# Nanobody edits against a Paenibacillus DinB-like protein

An arginine stands out on a helix of the target, offering a binder both a positive charge and a long aliphatic stem, with alanines and isoleucines close by. The target is a DinB-like domain-containing protein from an unclassified Paenibacillus, and the binder is a nanobody (VHH).

Target sequence: MMQSLTEETGDRKYSPGKWSIKEVLGHVADTERIMAYRMLCIARGDRTPLPGYDENEYMAGASFAASGLSDILKDYSAVRCSTLTLLRGIMEEAWLRTGTANNGLISARALAAIIAGHERHHIHIIQERYLSIV

Starting nanobody: QVQLQESGGGSVQAGGSLRLSCVASGSISNLDVVDWYRQAPGKQRELVAGITGDDNTAYGDFVKGRFTISRDNAKNTVYLQMDSLKPEDTAVYYCAAIAFSGSSGYRSYWGHGTQVTVSS

In silico complex, binder last:
């Protein structure tokens, strides 16, 4: 799906005030980095409370609209590769460890599931709202 | 407003069974990642069981096959079937979920807890 996107399509918004496809993809990559960091810490047994983040502040601080779609997709792929190699190194017992992120208790395995579910959600939105052809 | 509600707690004799439910209400379209935790008096909360959106399950070591987590997506509900209950299972049981909240993506939600008491 993402490999079929063009630079013109990447700037598409389905409604005023909504993120472009490029911005959504950048957001997914940002979120995966943060969730993977939380997952790393918790799987390693680090119980230091981890902060929350504001996705709108991150979007405002980013320049995804000014970036090329190919550069955003390159970063997206690099983030995923890093996540996958981290996952492979986590032992069975480490997946059940818990820690605190954004003032909430969460397990390492839940964070891996969040990464997948968050991407699935946004890919569905892109397909349904941005790329839908009747 | 979005809420999780646990139910099915209560008192039971050792060896008995209880079935806990965690139901999402409000704007949650479905429960994706759900973990059950428990907290006994004077102890920290500990993971009991978890289930993901693709029905992958995990259990804490102390469960030893006695508990089963499952989901019913049509009812937006996750269950914890607890069999062969022991006095050390006495605790407040909490449901924690990660679910979509419409426009902002995933958010974390917690229930208020349900008491489980197992008499010897």

All structures here are computer models, and every effect on binding is predicted from them rather than measured. Numbering runs sequentially along each chain and follows no antibody scheme.

At the start, the nanobody's CDR2 meets that arginine, target R109, through N56 and A58. CDR1 contacts target S107 and A110, CDR3 covers target I106, I114, G117, H118 and H121, and the framework rests on target L96, T98 and L105. Each round makes one edit to the reference, which is the best nanobody so far.

## Round 1: V33S

V33S, in CDR1, is predicted to be harmful. Valine sits against target A110, whereas serine only grazes it. A small polar side chain is probably a poor partner for the alanine's methyl group, and a new hydrogen bond from binder Y106 to the backbone of target H118 does not make up the difference.

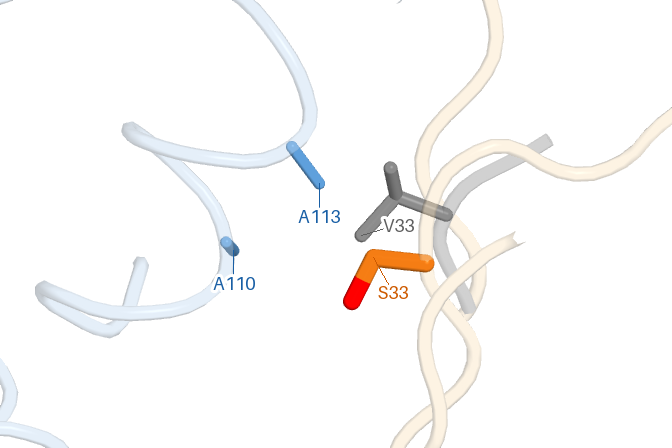
V33S beside target A110 and A113, with the old side chain in gray, the new one in orange and target residues in blue. Throughout, dashed lines are the polar contacts of just the one model drawn; the description keeps to bonds found in a majority of the models.

## Round 2: Y59S

Y59S, in CDR2, is predicted to be harmless but brings no gain, so the reference stands. Tyrosine and serine alike only brush target L96, which suggests that the ring contributes little to the interface.

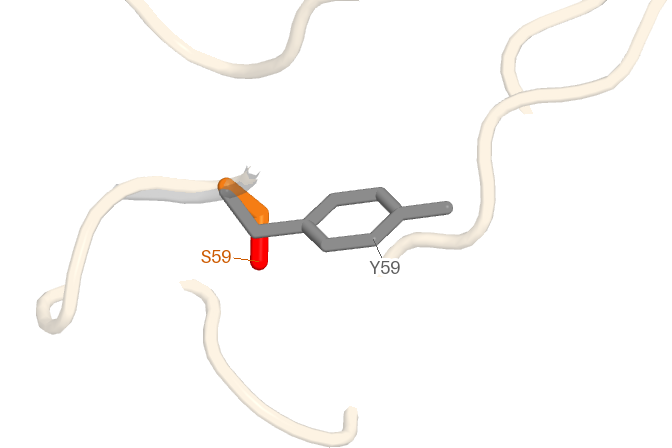
Y59S, with no target residue near enough to be drawn.

## Round 3: D35Y

D35Y makes a far poorer predicted binder. The CDR1 aspartate hydrogen-bonds to target S107, and with tyrosine in its place the nanobody cannot be positioned reliably. The ring may be too bulky for this polar spot, though there are no dependable new contacts to confirm that.

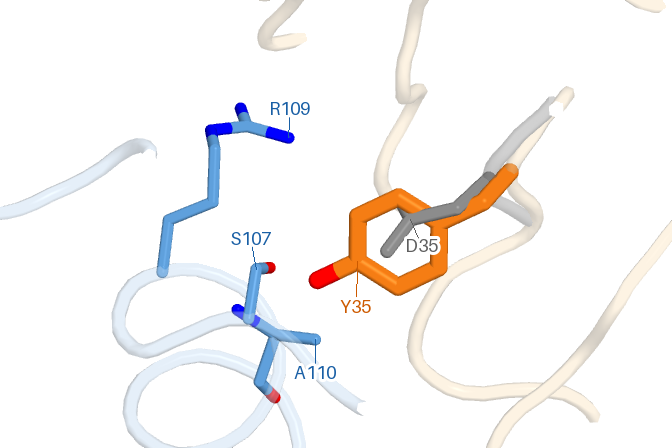
D35Y laid onto the earlier design's pose, beside target S107, R109 and A110.

## Round 4: D35V

D35V is predicted to be very harmful, and its placement on the target is also uncertain. Valine is close to aspartate in size but cannot make the side-chain hydrogen bond to target S107. Bulk alone therefore seems unlikely to explain this position's sensitivity.

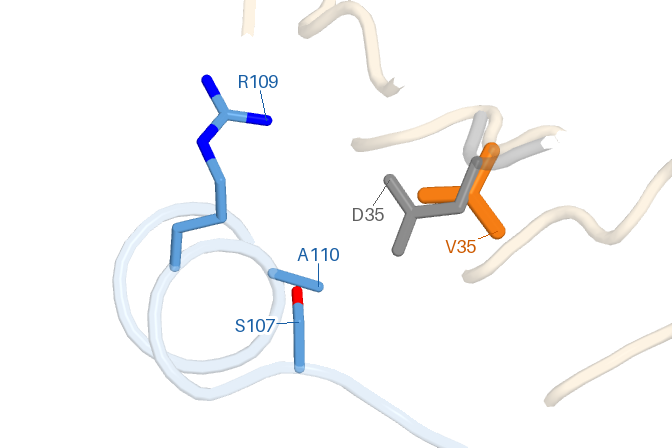
D35V laid onto the earlier design's pose, beside target S107, R109 and A110.

## Round 5: I98D

With I98D, the nanobody is a much poorer predicted binder. The CDR3 isoleucine nestles against target I106 and I114, while the variant yields no trustworthy model of the complex. A likely reason is the cost of burying a carboxylate against hydrocarbon side chains that cannot replace its surrounding water.

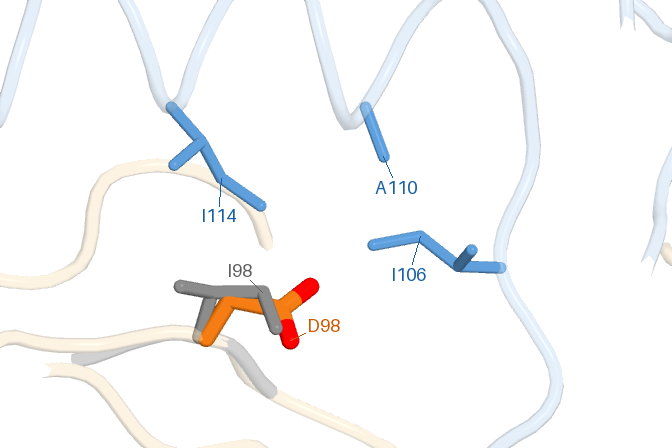
I98D with target I106, A110 and I114.

## Round 6: D55T

D55T is predicted to be helpful, and this variant becomes the reference. Neither aspartate nor threonine keeps a consistent contact with the target from this CDR2 position, so direct contacts do not explain the gain.

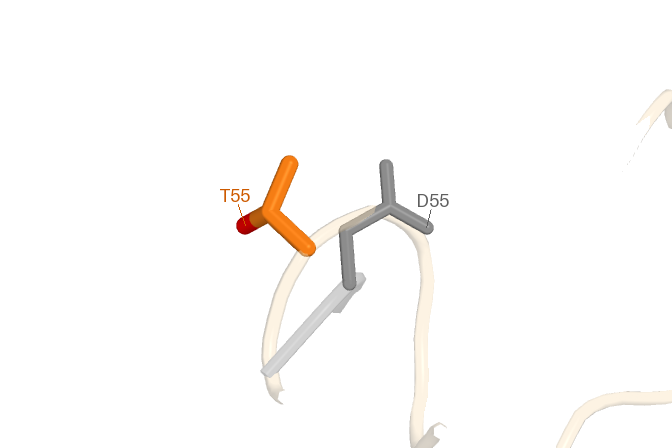
D55T, with the old binder laid onto the new pose and no target residue close enough to show.

## Round 7: D35Q

D35Q gives a far poorer predicted binder. In the new reference, binder D35 forms a salt bridge with target R109 as well as its hydrogen bond to target S107. The variant has no reliable bound arrangement. Glutamine can still hydrogen-bond but is longer and neutral, so the position appears to need aspartate's charge, its short reach or both.

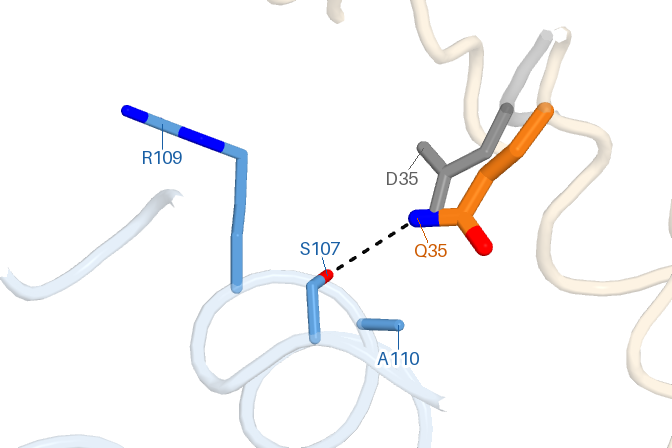
D35Q with target S107, R109 and A110.

## Round 8: I51L

I51L leaves predicted binding about level and is not kept. Either isomer makes only glancing contact with target R109 from CDR2. Over in CDR3, binder Y106 gains a hydrogen bond to target R38 and contact with target I106, while binder G102 loses its backbone hydrogen bond to target H121. These shifts may offset each other.

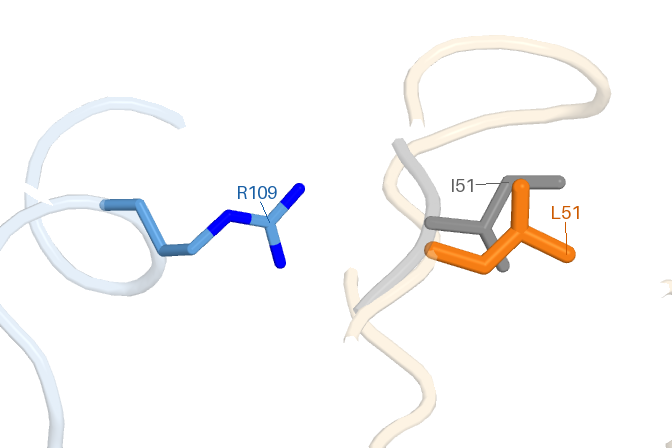
I51L beside target R109.

## Round 9: S103M

S103M, in CDR3, is predicted to be neutral, and the reference is unchanged. Serine hardly reaches target W19 and H122, whereas methionine lies against the tryptophan and makes a backbone hydrogen bond to the histidine. Binder S104 also comes to rest on target E55. The contacts do not explain why this fuller fit earns nothing.

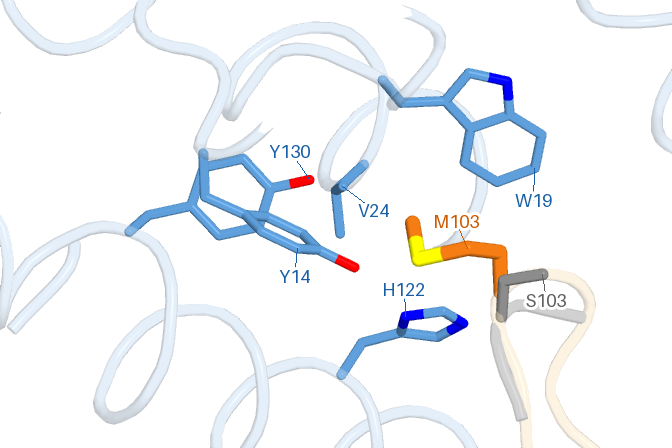
S103M among target Y14, W19, V24, H122 and Y130.

## Round 10: Y106T

Y106T produces a poorer predicted binder. In the reference, this CDR3 tyrosine leans on target M35 and I114, but threonine only skims target I114 and H118. The shorter side chain probably cannot span the distance to the nonpolar surface that the ring covers.

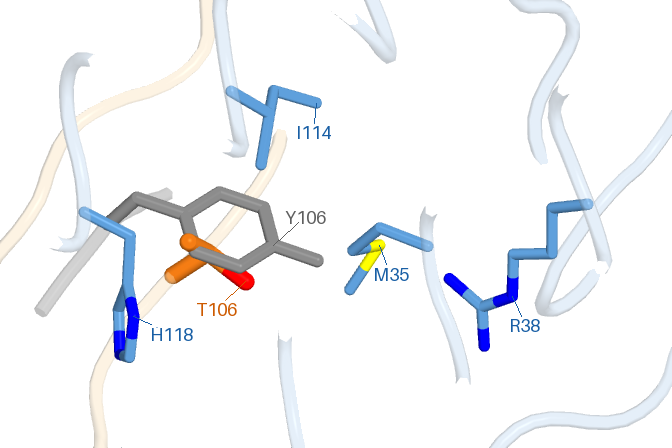
Y106T with target M35, R38, I114 and H118.

## Round 11: D35G

D35G is predicted to be severely harmful. Glycine has no side chain to bond with target S107 or pair with target R109, and the complex can no longer be modelled with confidence. Aromatic, branched, neutral polar and minimal replacements all fare badly here, which points to the loss of the carboxylate as their shared problem.

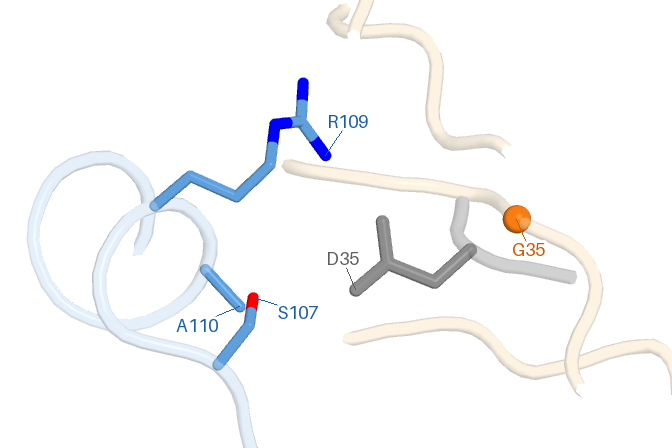
D35G laid onto the earlier design's pose, beside target S107, R109 and A110.

## Round 12: F100L

F100L is predicted to be harmless, though it does not displace the reference. The CDR3 phenylalanine spreads over target I114, G117, H118 and H121, while leucine keeps only the contact with G117. Binder Y106 meanwhile gains a hydrogen bond to target R38 and packing against target I106, which may compensate for the smaller footprint.

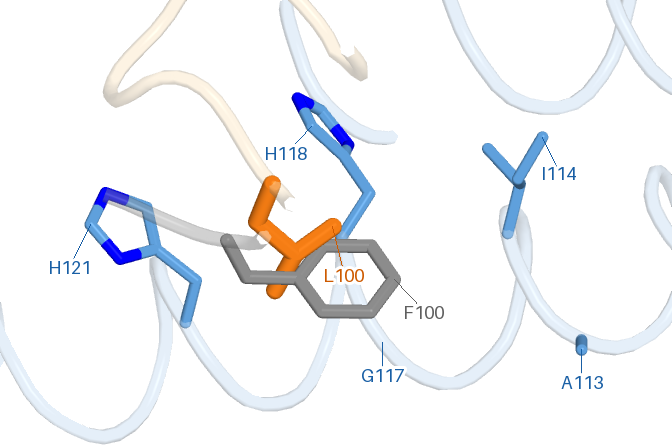
F100L with target A113, I114, G117, H118 and H121.

## Round 13: N56W

N56W makes neither a better nor a poorer predicted binder, and is not carried forward. The CDR2 asparagine has only marginal contact with target R109 in this reference. Tryptophan lies across target W95, R109 and A112, with a backbone hydrogen bond to the arginine. As with S103M, covering more surface is not enough, and the contacts do not show why.

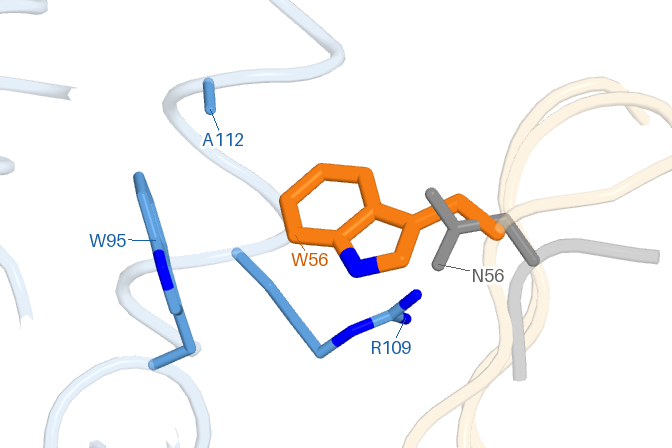
N56W with target W95, R109 and A112.

## Round 14: T52I

T52I yields a better predicted binder and joins D55T in the reference. The CDR2 threonine hydrogen-bonds to target R109, while isoleucine gives up that bond and fits against target R109 and A113. The arginine's stem and the alanine one helical turn away plausibly form a nonpolar ledge, and covering it may be worth more than a hydrogen bond that water could also supply.

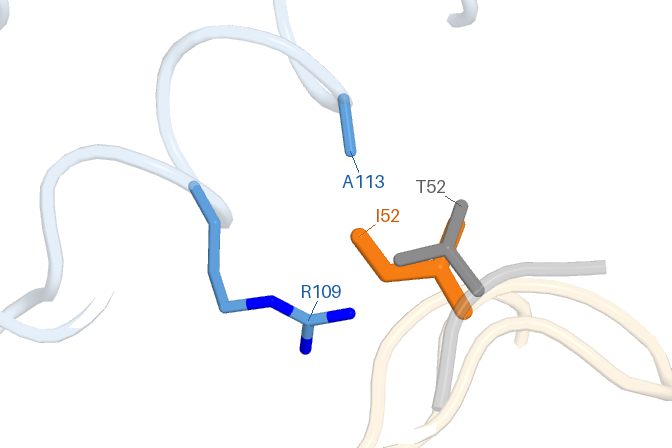
T52I with target R109 and A113.

## Round 15: Y106E

Y106E is predicted to be very harmful. Glutamate retains the tyrosine's contact with target I114 but loses the one with target M35, as threonine does. The larger penalty here may reflect the added cost of holding a negative charge against a hydrophobic patch.

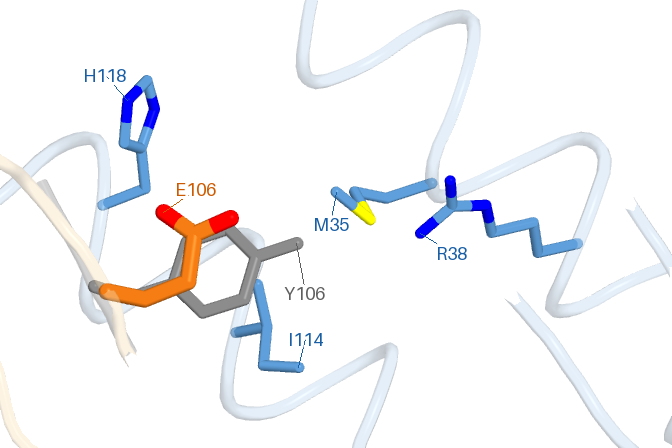
Y106E with target M35, R38, I114 and H118.

## Round 16: S108E

S108E is predicted to be harmless, without improving on the reference. The CDR3 serine has no lasting contact with the target, and glutamate just reaches the edge of target I106 and I114. Unlike the acids at binder positions 98 and 106, this one can probably keep its charge in water.

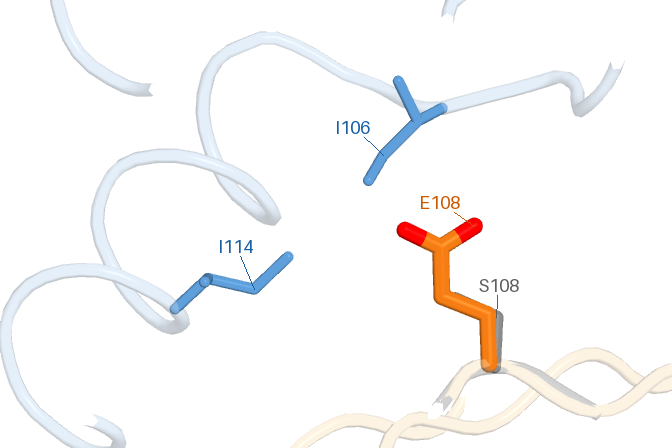
S108E near target I106 and I114.

## The design with T52I+D55T

The best design overall carries T52I+D55T, both in CDR2. It is a far better predicted binder than the starting nanobody, although confidence in its modelled interface is only moderate.

Final nanobody: QVQLQESGGGSVQAGGSLRLSCVASGSISNLDVVDWYRQAPGKQRELVAGIIGDTNTAYGDFVKGRFTISRDNAKNTVYLQMDSLKPEDTAVYYCAAIAFSGSSGYRSYWGHGTQVTVSS

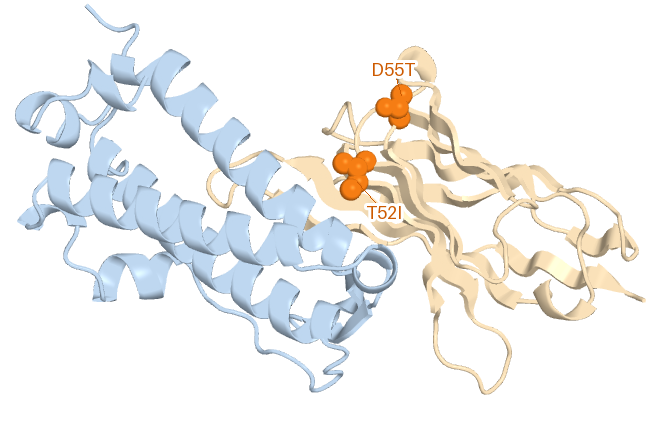
The whole final complex, with the target in pale blue, the binder in pale orange and the T52I+D55T side chains as orange spheres.

## What this target wants from a binder

Around target R109, the predictions favor attention to both the stem and the charge. Isoleucine at binder position 52 suits the surface formed by target R109 and A113. Aspartate is strongly preferred at binder position 35 over every replacement tried. Its bonds to target S107 and R109 are the likely reason, though they appear in earlier references and are not among the final model's contacts. Threonine is favored over aspartate at binder position 55, for no evident structural reason.

Along the rest of that helix, the predictions favor hydrophobic side chains: binder V33 against target A110, binder I98 against target I114, and a large ring such as binder Y106 across target M35 and I114. Binder position 100 accepts phenylalanine or leucine over target G117. In the final model, the backbone at binder G102 and S104 hydrogen-bonds to target H121 and H118 respectively, and framework residues Y37, R45, L47 and W110 cover target L96, T98 and L105. No edit tests these backbone and framework positions.

The predictions argue against removing the carboxylate at binder position 35, placing an acid at 98 or 106, or putting a small polar residue at 33 or 106. Binder positions 51, 56, 59, 103 and 108 each tolerate the one edit tried, but the extra contacts made by larger side chains at 56 and 103 bring no predicted gain in binding.